# A helical minibinder against a GNAT family acetyltransferase

The target was an N-acetylglutamate synthase-like GNAT family acetyltransferase from Arthrobacter: MTTIRESRPSDMPGLAALRAAWAAEQESALQGDPAFEAAFRDWMEANPRKFFVADHDGELVGMLNLMIFERMPKPGTETSCWVYLGNAYVLPDFRNGGIGGRLVEASIGFSQSIKAVRIVLSPSAESRDFYARLGFRSAGELNLLRL

The starting design was a 94-residue minibinder: SRRQELIRRLRVVIGYLQLFLEEGDEDYLEDALAMLRAAMNQFQDDPEKYESVKAIIQFLRDKVLDAGGEPPSPEGVRAVIEFVRSVVDEFERQ

In silico complex, binder last:
């Protein structure tokens, strides 16, 4: 059973493991790094992001993070924010089962709950159709979903 | 990779500048600047990437944001887009 949920502090080791798996997939010659979990913890503390995870029977098999950008307030204008969808990764064995879509749908729901005006991202060529099916539209090099 | 992450962020910057040109909403210029500042802070331990983002911010200020209090120049914004693209191209060649 795979559950999509917001991350919690106890997920840090699983998130670090997903980040390492992602790096290894991109760089086939990568070696293990025994200091990586601590470095990732430090990075997360210095770089606040909203994480969503795919939890398959206690193992994290996918993740997605968001950066929230609050606009500077202006007199007479309601305060607003927009969201950047930073990184989405699903372990190879768990791809094409809808987990990626469920992660993005959770992030859309969260973004709506904070009244964000849009979600933006820069898709890969391989992911463009995937985001289009979720309602993202191309605007040159940018993909966006107006909320 | 950290290089690909920066490239993706800079493409979002280009996207916001393009939205300004299409729609005229100056808030997109501030959105672009916000992404650049976030990238500069994230890469402060990487001098090449940090200095590249800093140069983009300075160019955006010089050509568009601080250009004598005039309304933002579409020509200035196009120049910034071309500059950011050249930075993206440089990193893609690495």
């Amino acid at each position: 059973m795979t559950t999509i949920r917001e991350s919690r502090p106890s997920d840090m080791p699983g998130l670090a493991a997903l980040r390492a798996a992602w790096a290894a997939e991109q760089e086939s010659a990568l070696q293990g790094d025994p200091a990586f979990e601590a470095a990732f913890r430090d990075w997360m503390e210095a770089n606040p992001r909203k994480f969503f995870v795919a939890d398959h029977d206690g193992e994290l098999v996918g993740m997605l993070n968001l950066m929230i950008f609050e606009r500077m307030p202006k007199p007479g204008t309601e305060t607003s924010c927009w969201v950047y969808l930073g990184n989405a990764y699903v372990l190879p064995d768990f791809r094409n089962g809808g987990i990626g879509g469920r992660l993005v749908e959770a992030s859309i729901g969260f973004s709506q709950s904070i009244k964000a005006v849009r979600i933006v991202l820069s898709p890969s060529a391989e992911s463009r159709d995937f985001y289009a099916r979720l309602g993202f539209r191309s605007a040159g090099e940018l993909n966006l979903l107006r909320l | 990779s950290r290089r690909q992450e920066l490239i993706r962020r800079l493409r979002v910057v280009i996207g916001y500048l393009q939205l300004f040109l299409e729609e005229g909403d100056e808030d997109y210029l501030e959105d672009a600047l916000a992404m650049l500042r976030a990238a500069m802070n994230q890469f402060q331990d990487d001098p090449e990437k940090y200095e590249s983002v800093k140069a983009i911010i300075q160019f955006l200020r010089d050509k568009v944001l601080d250009a004598g209090g005039e309304p933002p120049s579409p020509e200035g914004v196009r120049a910034v887009i071309e500059f950011v693209r050249s930075v993206v191209d440089e990193f893609e060649r690495q």

Let's begin with the site. The binder's first two helices lay across the target's strands, which offered aromatic Phe69, Trp82 and Tyr84 and aliphatic Met67 and Leu142. Around these stood the target's Arg49, Arg71, Arg118, Arg146 and Glu141. Every structure and outcome here was computed, and none was measured in a lab. Each round began from the best design so far, the parent sequence.

## The central strands

Round 1 combined R11H and D31L. The binder's Arg11 had formed a salt bridge with target Glu141, while its Asp31 had bridged target Arg71 and Arg118 and hydrogen-bonded to Trp82. With these mutations, binding was expected to fall sharply. No reliable pose emerged, plausibly because leucine left two arginines without their negative partner.

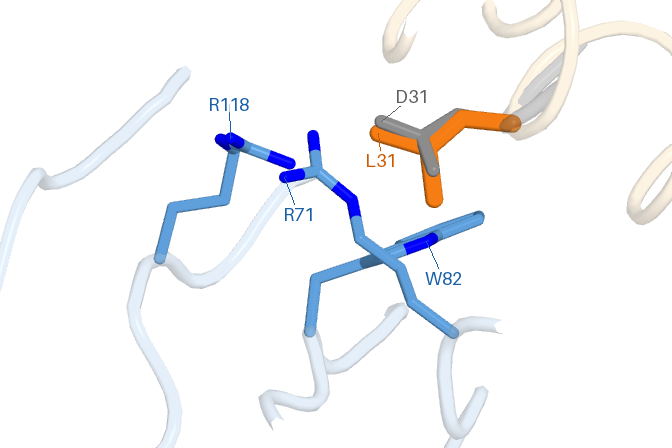
D31L overlaid on the parent pose near target Arg71, Trp82 and Arg118, with the old side chain gray, the new one orange and target residues blue. Here and below, any dashes link polar atoms that lie close in one sampled model; some don't hold up in repeat predictions, and the text doesn't count them.

Round 2 brought R2E and A34L. Binder Arg2 had no lasting contact, and Ala34 rested on target Phe69. Predicted binding improved, and both mutations entered the parent sequence. Glu2 grazed target Trp43, while Leu34 reached Arg71. The longer side chain may have covered more surface, though either mutation could have contributed.

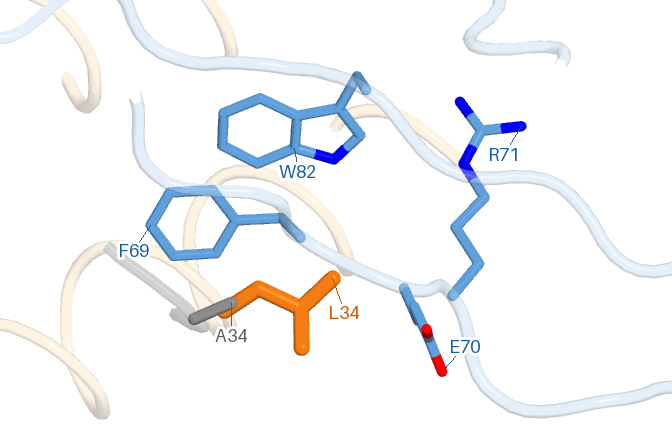
A34L beside target Phe69, Arg71 and Trp82.

Round 3 tried E2I, Y16F and D31N. Binder Glu2 had brushed target Trp43, and Asp31 had held its arginines. Tyr16 had lain against target Trp82, Arg118 and Leu142, hydrogen-bonding to Arg118. The predicted bottom line was much poorer binding, with no dependable placement. Asparagine keeps aspartate's size without its charge, and phenylalanine lacks the hydroxyl, so Arg118 probably lost support from both sides.

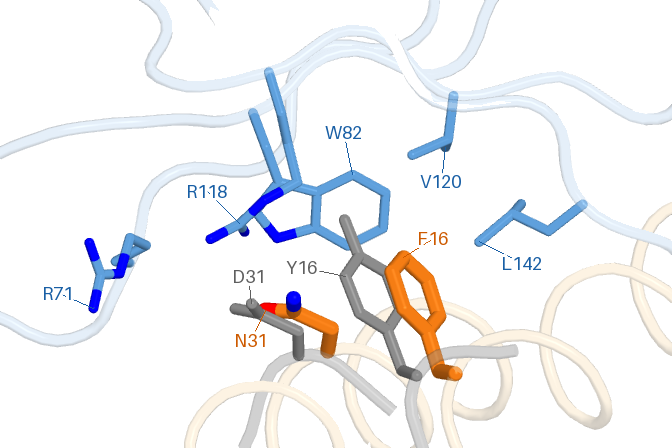
Y16F and D31N among target Arg71, Trp82, Arg118 and Leu142.

Round 4 made V12W, L19T and A38E. The binder's Val12 had sat against target Tyr84 and Leu142, its Leu19 against Ala139, and its Ala38 against Phe69. Modeling suggested a severe loss of affinity, and the docking became uncertain. Tryptophan may have been too bulky, or the polar replacements ill suited to nonpolar neighbors.

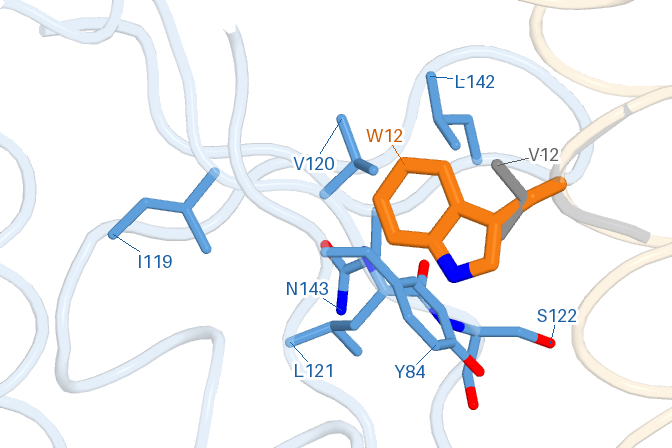
V12W overlaid on the parent pose near target Tyr84, Leu121 and Leu142.

## The polar rim and the Phe69 face

Round 5 paired E5Y with I14N on helix 1. Binder Glu5 had made a salt bridge to target Arg49, and Ile14 had leaned on Glu141. The predicted effect on binding was essentially nothing, so the parent sequence stayed. Tyr5 merely skimmed target Asn87, but binder Asn14 and Gln18 both hydrogen-bonded to Glu141. Those bonds perhaps offset the missing bridge and the packing lost at binder Arg9 and Leu34.

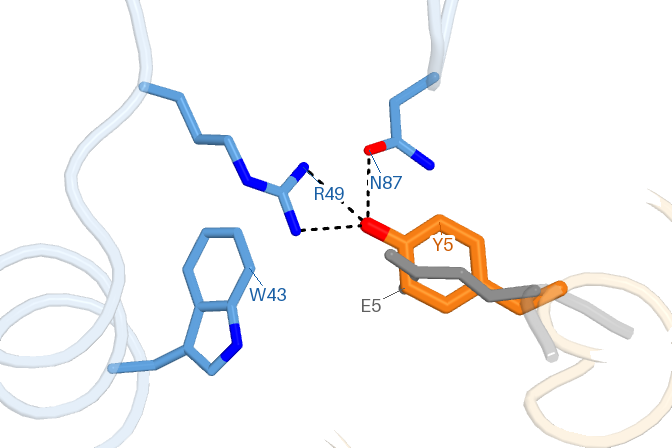
E5Y near target Trp43, Arg49 and Asn87.

Round 6 took L34M and A38L, on helix 2, where Leu34 had touched target Arg71 and Ala38 had touched Phe69. The computed verdict on binding was strongly unfavorable, without a trustworthy pose. Both replacements of Ala38 were larger, and both accompanied a collapse, suggesting little room over that ring.

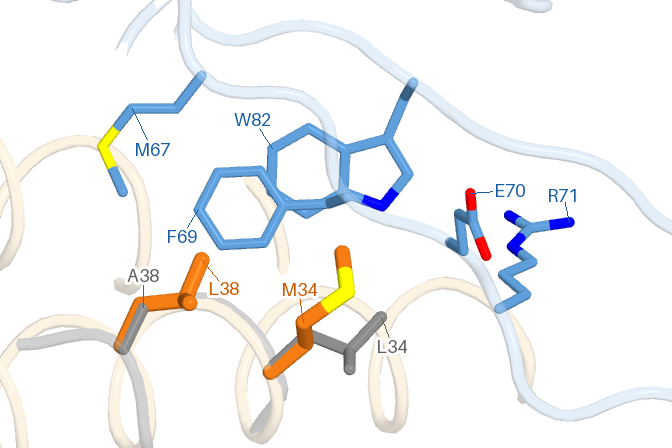
L34M and A38L overlaid on the parent pose near target Phe69, Arg71 and Trp82.

Round 7 introduced Y28R and L34F. Binder Tyr28 had hydrogen-bonded to target Arg146, and Leu34 had rested on Arg71. Binding was expected to drop steeply, and the binder found no convincing position. One arginine may have repelled the other, or a rigid ring may have crowded position 34.

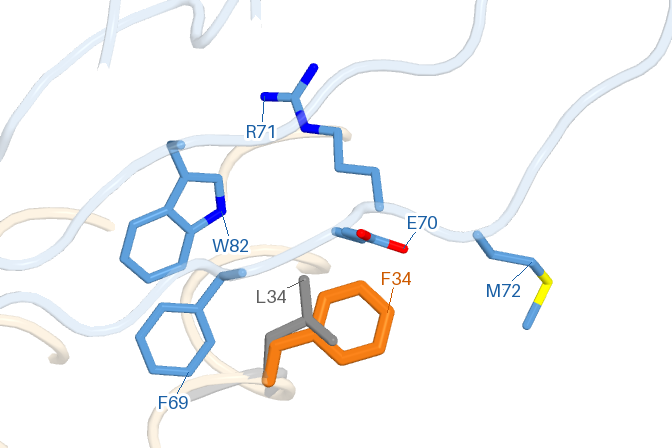
L34F overlaid on the parent pose near target Phe69, Arg71 and Trp82.

Round 8 combined R8Y, L34M and M35F. The binder's Arg8 had contacted target Ser122, its Leu34 had met Arg71, and its Met35 had lain across Phe69, Trp82 and Tyr84. Predicted binding remained comparable, and nothing was carried forward. Tyr8 and Phe35 kept the same partners, Met34 turned toward target Phe69 and Trp82, and binder Tyr16 left Leu142. Methionine evidently could fit at 34, which casts more suspicion on A38L in round 6.

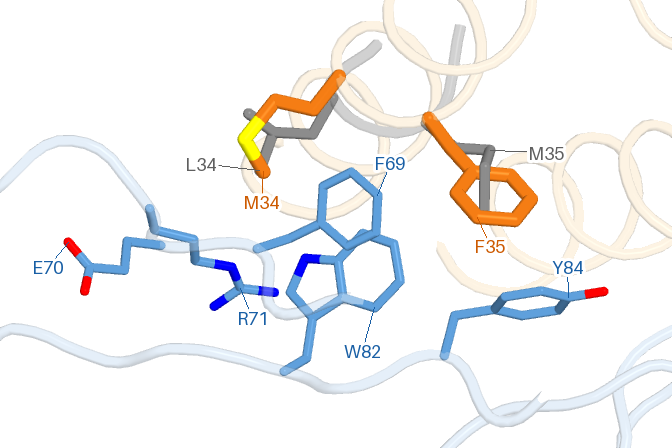
L34M and M35F against target Phe69, Trp82 and Tyr84.

## Along the target's arginines

Round 9 tested Y16F, D27E and P74D. Binder Tyr16 had hydrogen-bonded to target Arg118, Asp27 had paired with Arg71, and Pro74, on helix 4, had no steady partner. The modeled result was poorer binding. Glu27 kept the salt bridge, Asp74 stayed clear of the target, and binder Val12 gained Ser122. Phe16 touched target Trp82, Val120 and Leu142 but let go of Arg118, making the missing hydroxyl a likely cause. Since this pose survived Y16F, D31N looked the likelier culprit in round 3.

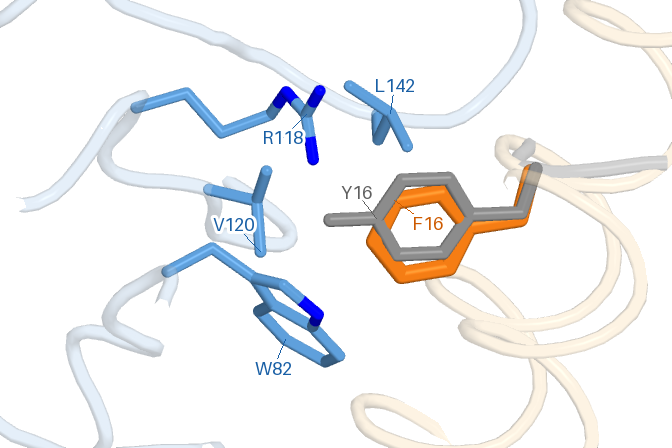
Y16F among target Trp82, Arg118, Val120 and Leu142.

Round 10 brought R9M, R11K and D27E. Binder Arg9 had lain on target Met67 and Tyr84, close to the like charge of Arg49. Arg11 by now only grazed target Ser122 and Glu141, and Asp27 bridged to Arg71. Modeling suggested that the binder gained affinity, and all three mutations joined the parent sequence. Lys11 and Glu27 preserved the old contacts, while Met9 lightly touched Met67 and Tyr84. Relief of repulsion from Arg49 was a plausible explanation, though R9M was never tested alone.

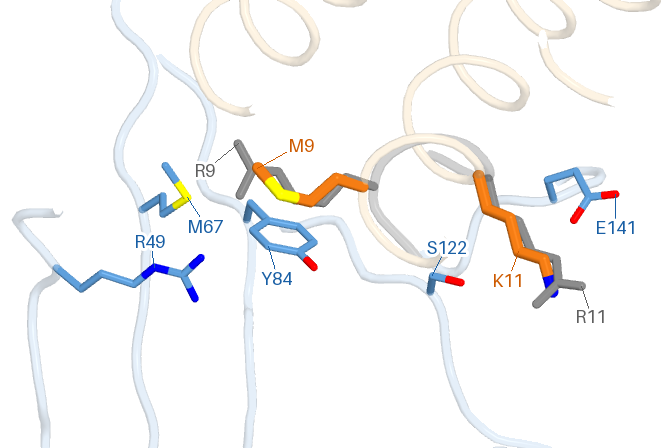
R9M and R11K near target Arg49, Met67, Tyr84 and Glu141.

Round 11 made I14L, Y16S and D31T. Binder Ile14 had rested on target Glu141, while Tyr16 and Asp31 had shared Trp82 and Arg118. The predicted effect was to reduce binding drastically, leaving no credible pose. Serine and threonine offer hydroxyls, but presumably could replace neither tyrosine's ring and reach nor aspartate's charge.

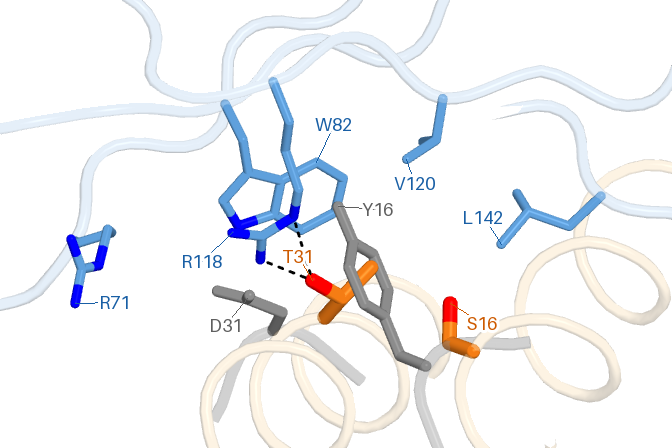
D31T and Y16S near target Arg71, Trp82 and Arg118.

Round 12 paired Y16E with E23Q. Binder Tyr16 had contacted target Trp82, Arg118 and Leu142, and Glu23 had formed a salt bridge with Arg146. The computed call on binding was unfavorable. Glu16 bridged to Arg118, which binder Tyr28 now also touched, but Gln23 hardly reached Arg146. Binder Leu34 lost target Arg71, and Met35 lost Trp82. The new charge pair apparently could not repay the lost packing and the old bridge.

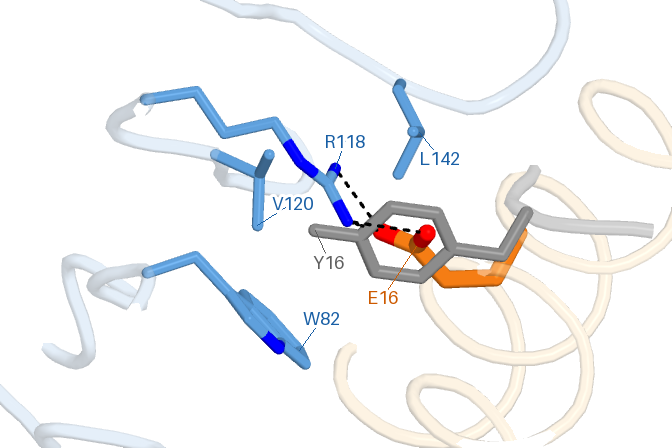
Y16E among target Trp82, Arg118, Val120 and Leu142.

## Helix 2 and the flanking loops

Round 13 tried L34A, N41H and F91L. Binder Leu34 had come to span target Phe69 and Arg71, Asn41 had brushed Ala46 and Asn47, and Phe91 had no regular contact. Binding was expected to stay level, and the parent sequence was retained. Ala34 kept only Phe69 and Leu91 found no partner, while binder Glu30 lost target Arg71 and Met72, and Gln42 lost Asn47. His41, however, hydrogen-bonded to the backbone of target Ala46, perhaps balancing those losses.

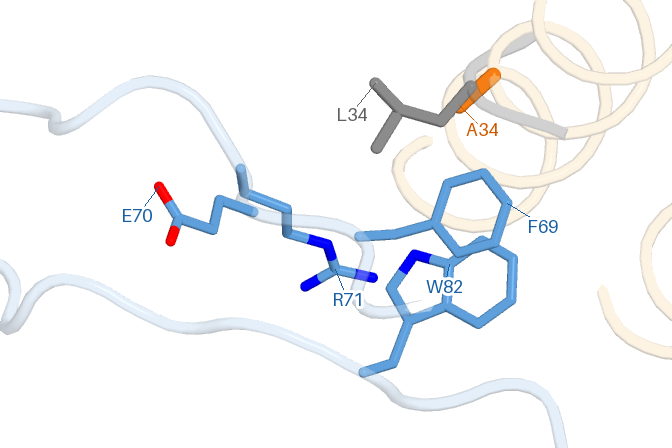
L34A beside target Phe69, Arg71 and Trp82.

Round 14 combined D31K, L34M and Q42R. Binder Asp31 had bridged target Arg71 and Arg118, and Leu34 had covered Phe69 and Arg71. Gln42 had touched target Trp43 and Asn47 and hydrogen-bonded to Arg49. Predicted binding deteriorated badly, and no pose could be trusted. Both new positive charges would have faced target arginines, so repulsion was the likely reason.

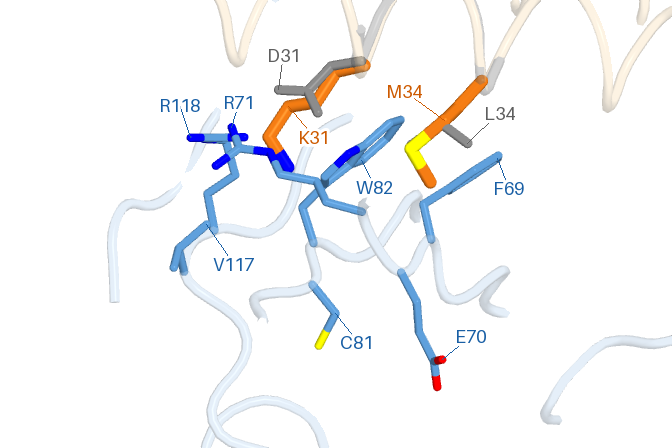
L34M and D31K overlaid on the parent pose near target Phe69, Arg71, Trp82 and Arg118.

Round 15 introduced R8E, L19V and E27Q. The binder's Arg8 had rested on target Ser122, its Leu19 on Leu142, and its Glu27 had paired with Arg71. The prediction came down to weaker binding. Glu8 still touched Ser122, Val19 only skimmed Ala139 and Leu142, and Gln27 met Arg71 without a salt bridge. Binder Tyr16 also lost target Arg118, and Glu30 slipped off Arg71. Less charge at 27 and less reach at 19 may both have loosened the fit.

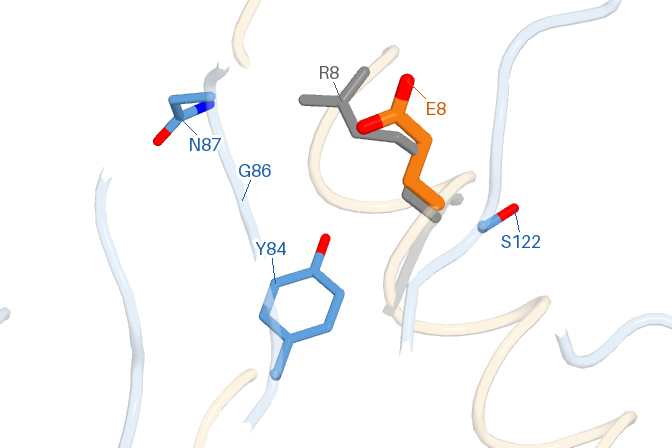
R8E near target Tyr84, Asn87 and Ser122.

Round 16 made R37Q, N41H and R85Y. Binder Arg37 had no stable contact, Asn41 had grazed target Ala46 and Asn47, and Arg85, on helix 4, had bridged to Glu141. Modeling suggested a gain in affinity, and all three mutations were kept. Gln37 remained free, His41 again bonded to the Ala46 backbone, and Gln42 left target Asn47. Tyr85 lay against Glu141 and hydrogen-bonded to it. These contacts may have helped, as may shedding positive charge near an arginine-rich site.

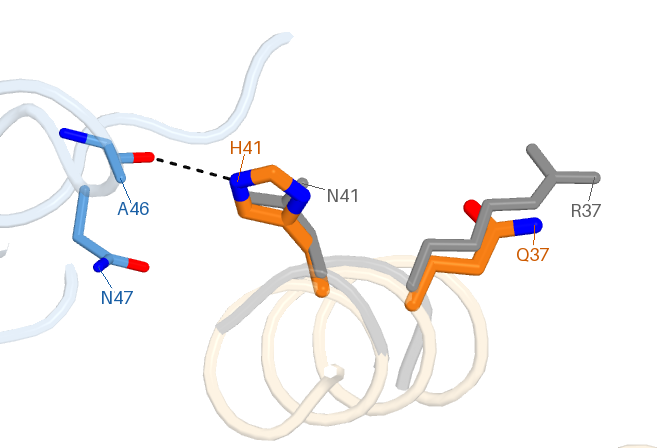
N41H and R37Q near target Ala46 and Asn47.

## The whole interface

The best design carried R2E, R9M, R11K, D27E, A34L, R37Q, N41H and R85Y. It had a confidently modeled interface and was predicted to bind far better than the start: SERQELIRMLKVVIGYLQLFLEEGDEEYLEDALLMLQAAMHQFQDDPEKYESVKAIIQFLRDKVLDAGGEPPSPEGVRAVIEFVYSVVDEFERQ

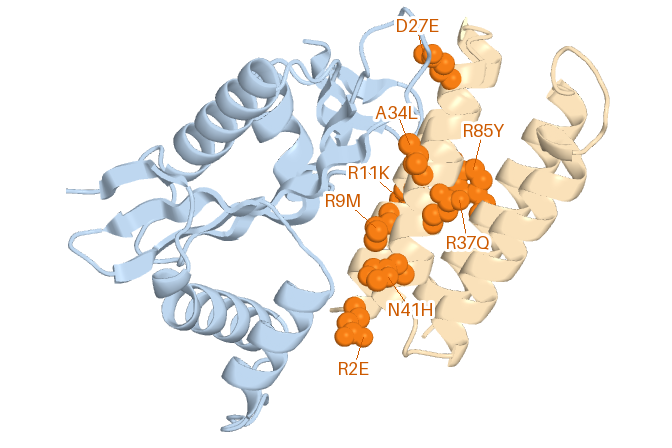
The final complex, with the target pale blue, the binder pale orange and side chains that differ from the start as orange spheres.

So what did this target want? With the caution that mutations always came in groups, the predictions favored aspartate at binder position 31, between target Arg71 and Arg118; every variant replacing it lost its pose. They favored tyrosine at 16, supplying both a ring for target Trp82 and a hydroxyl for Arg118, and acids at 23 and 27, facing Arg146 and Arg71.

In the nonpolar center, they favored compact side chains at binder 12 and 38, leucine at 19, and leucine or methionine at 34, with methionine or phenylalanine accepted at 35. At the edges, the preferred design had uncharged methionine at 9, histidine at 41 for the target's Ala46 backbone, and tyrosine at 85 for Glu141. The predictions argued against extra bulk at 12 and 38, against neutralizing the acids at 23, 27 and 31, and against pointing positive charges at the target's arginines.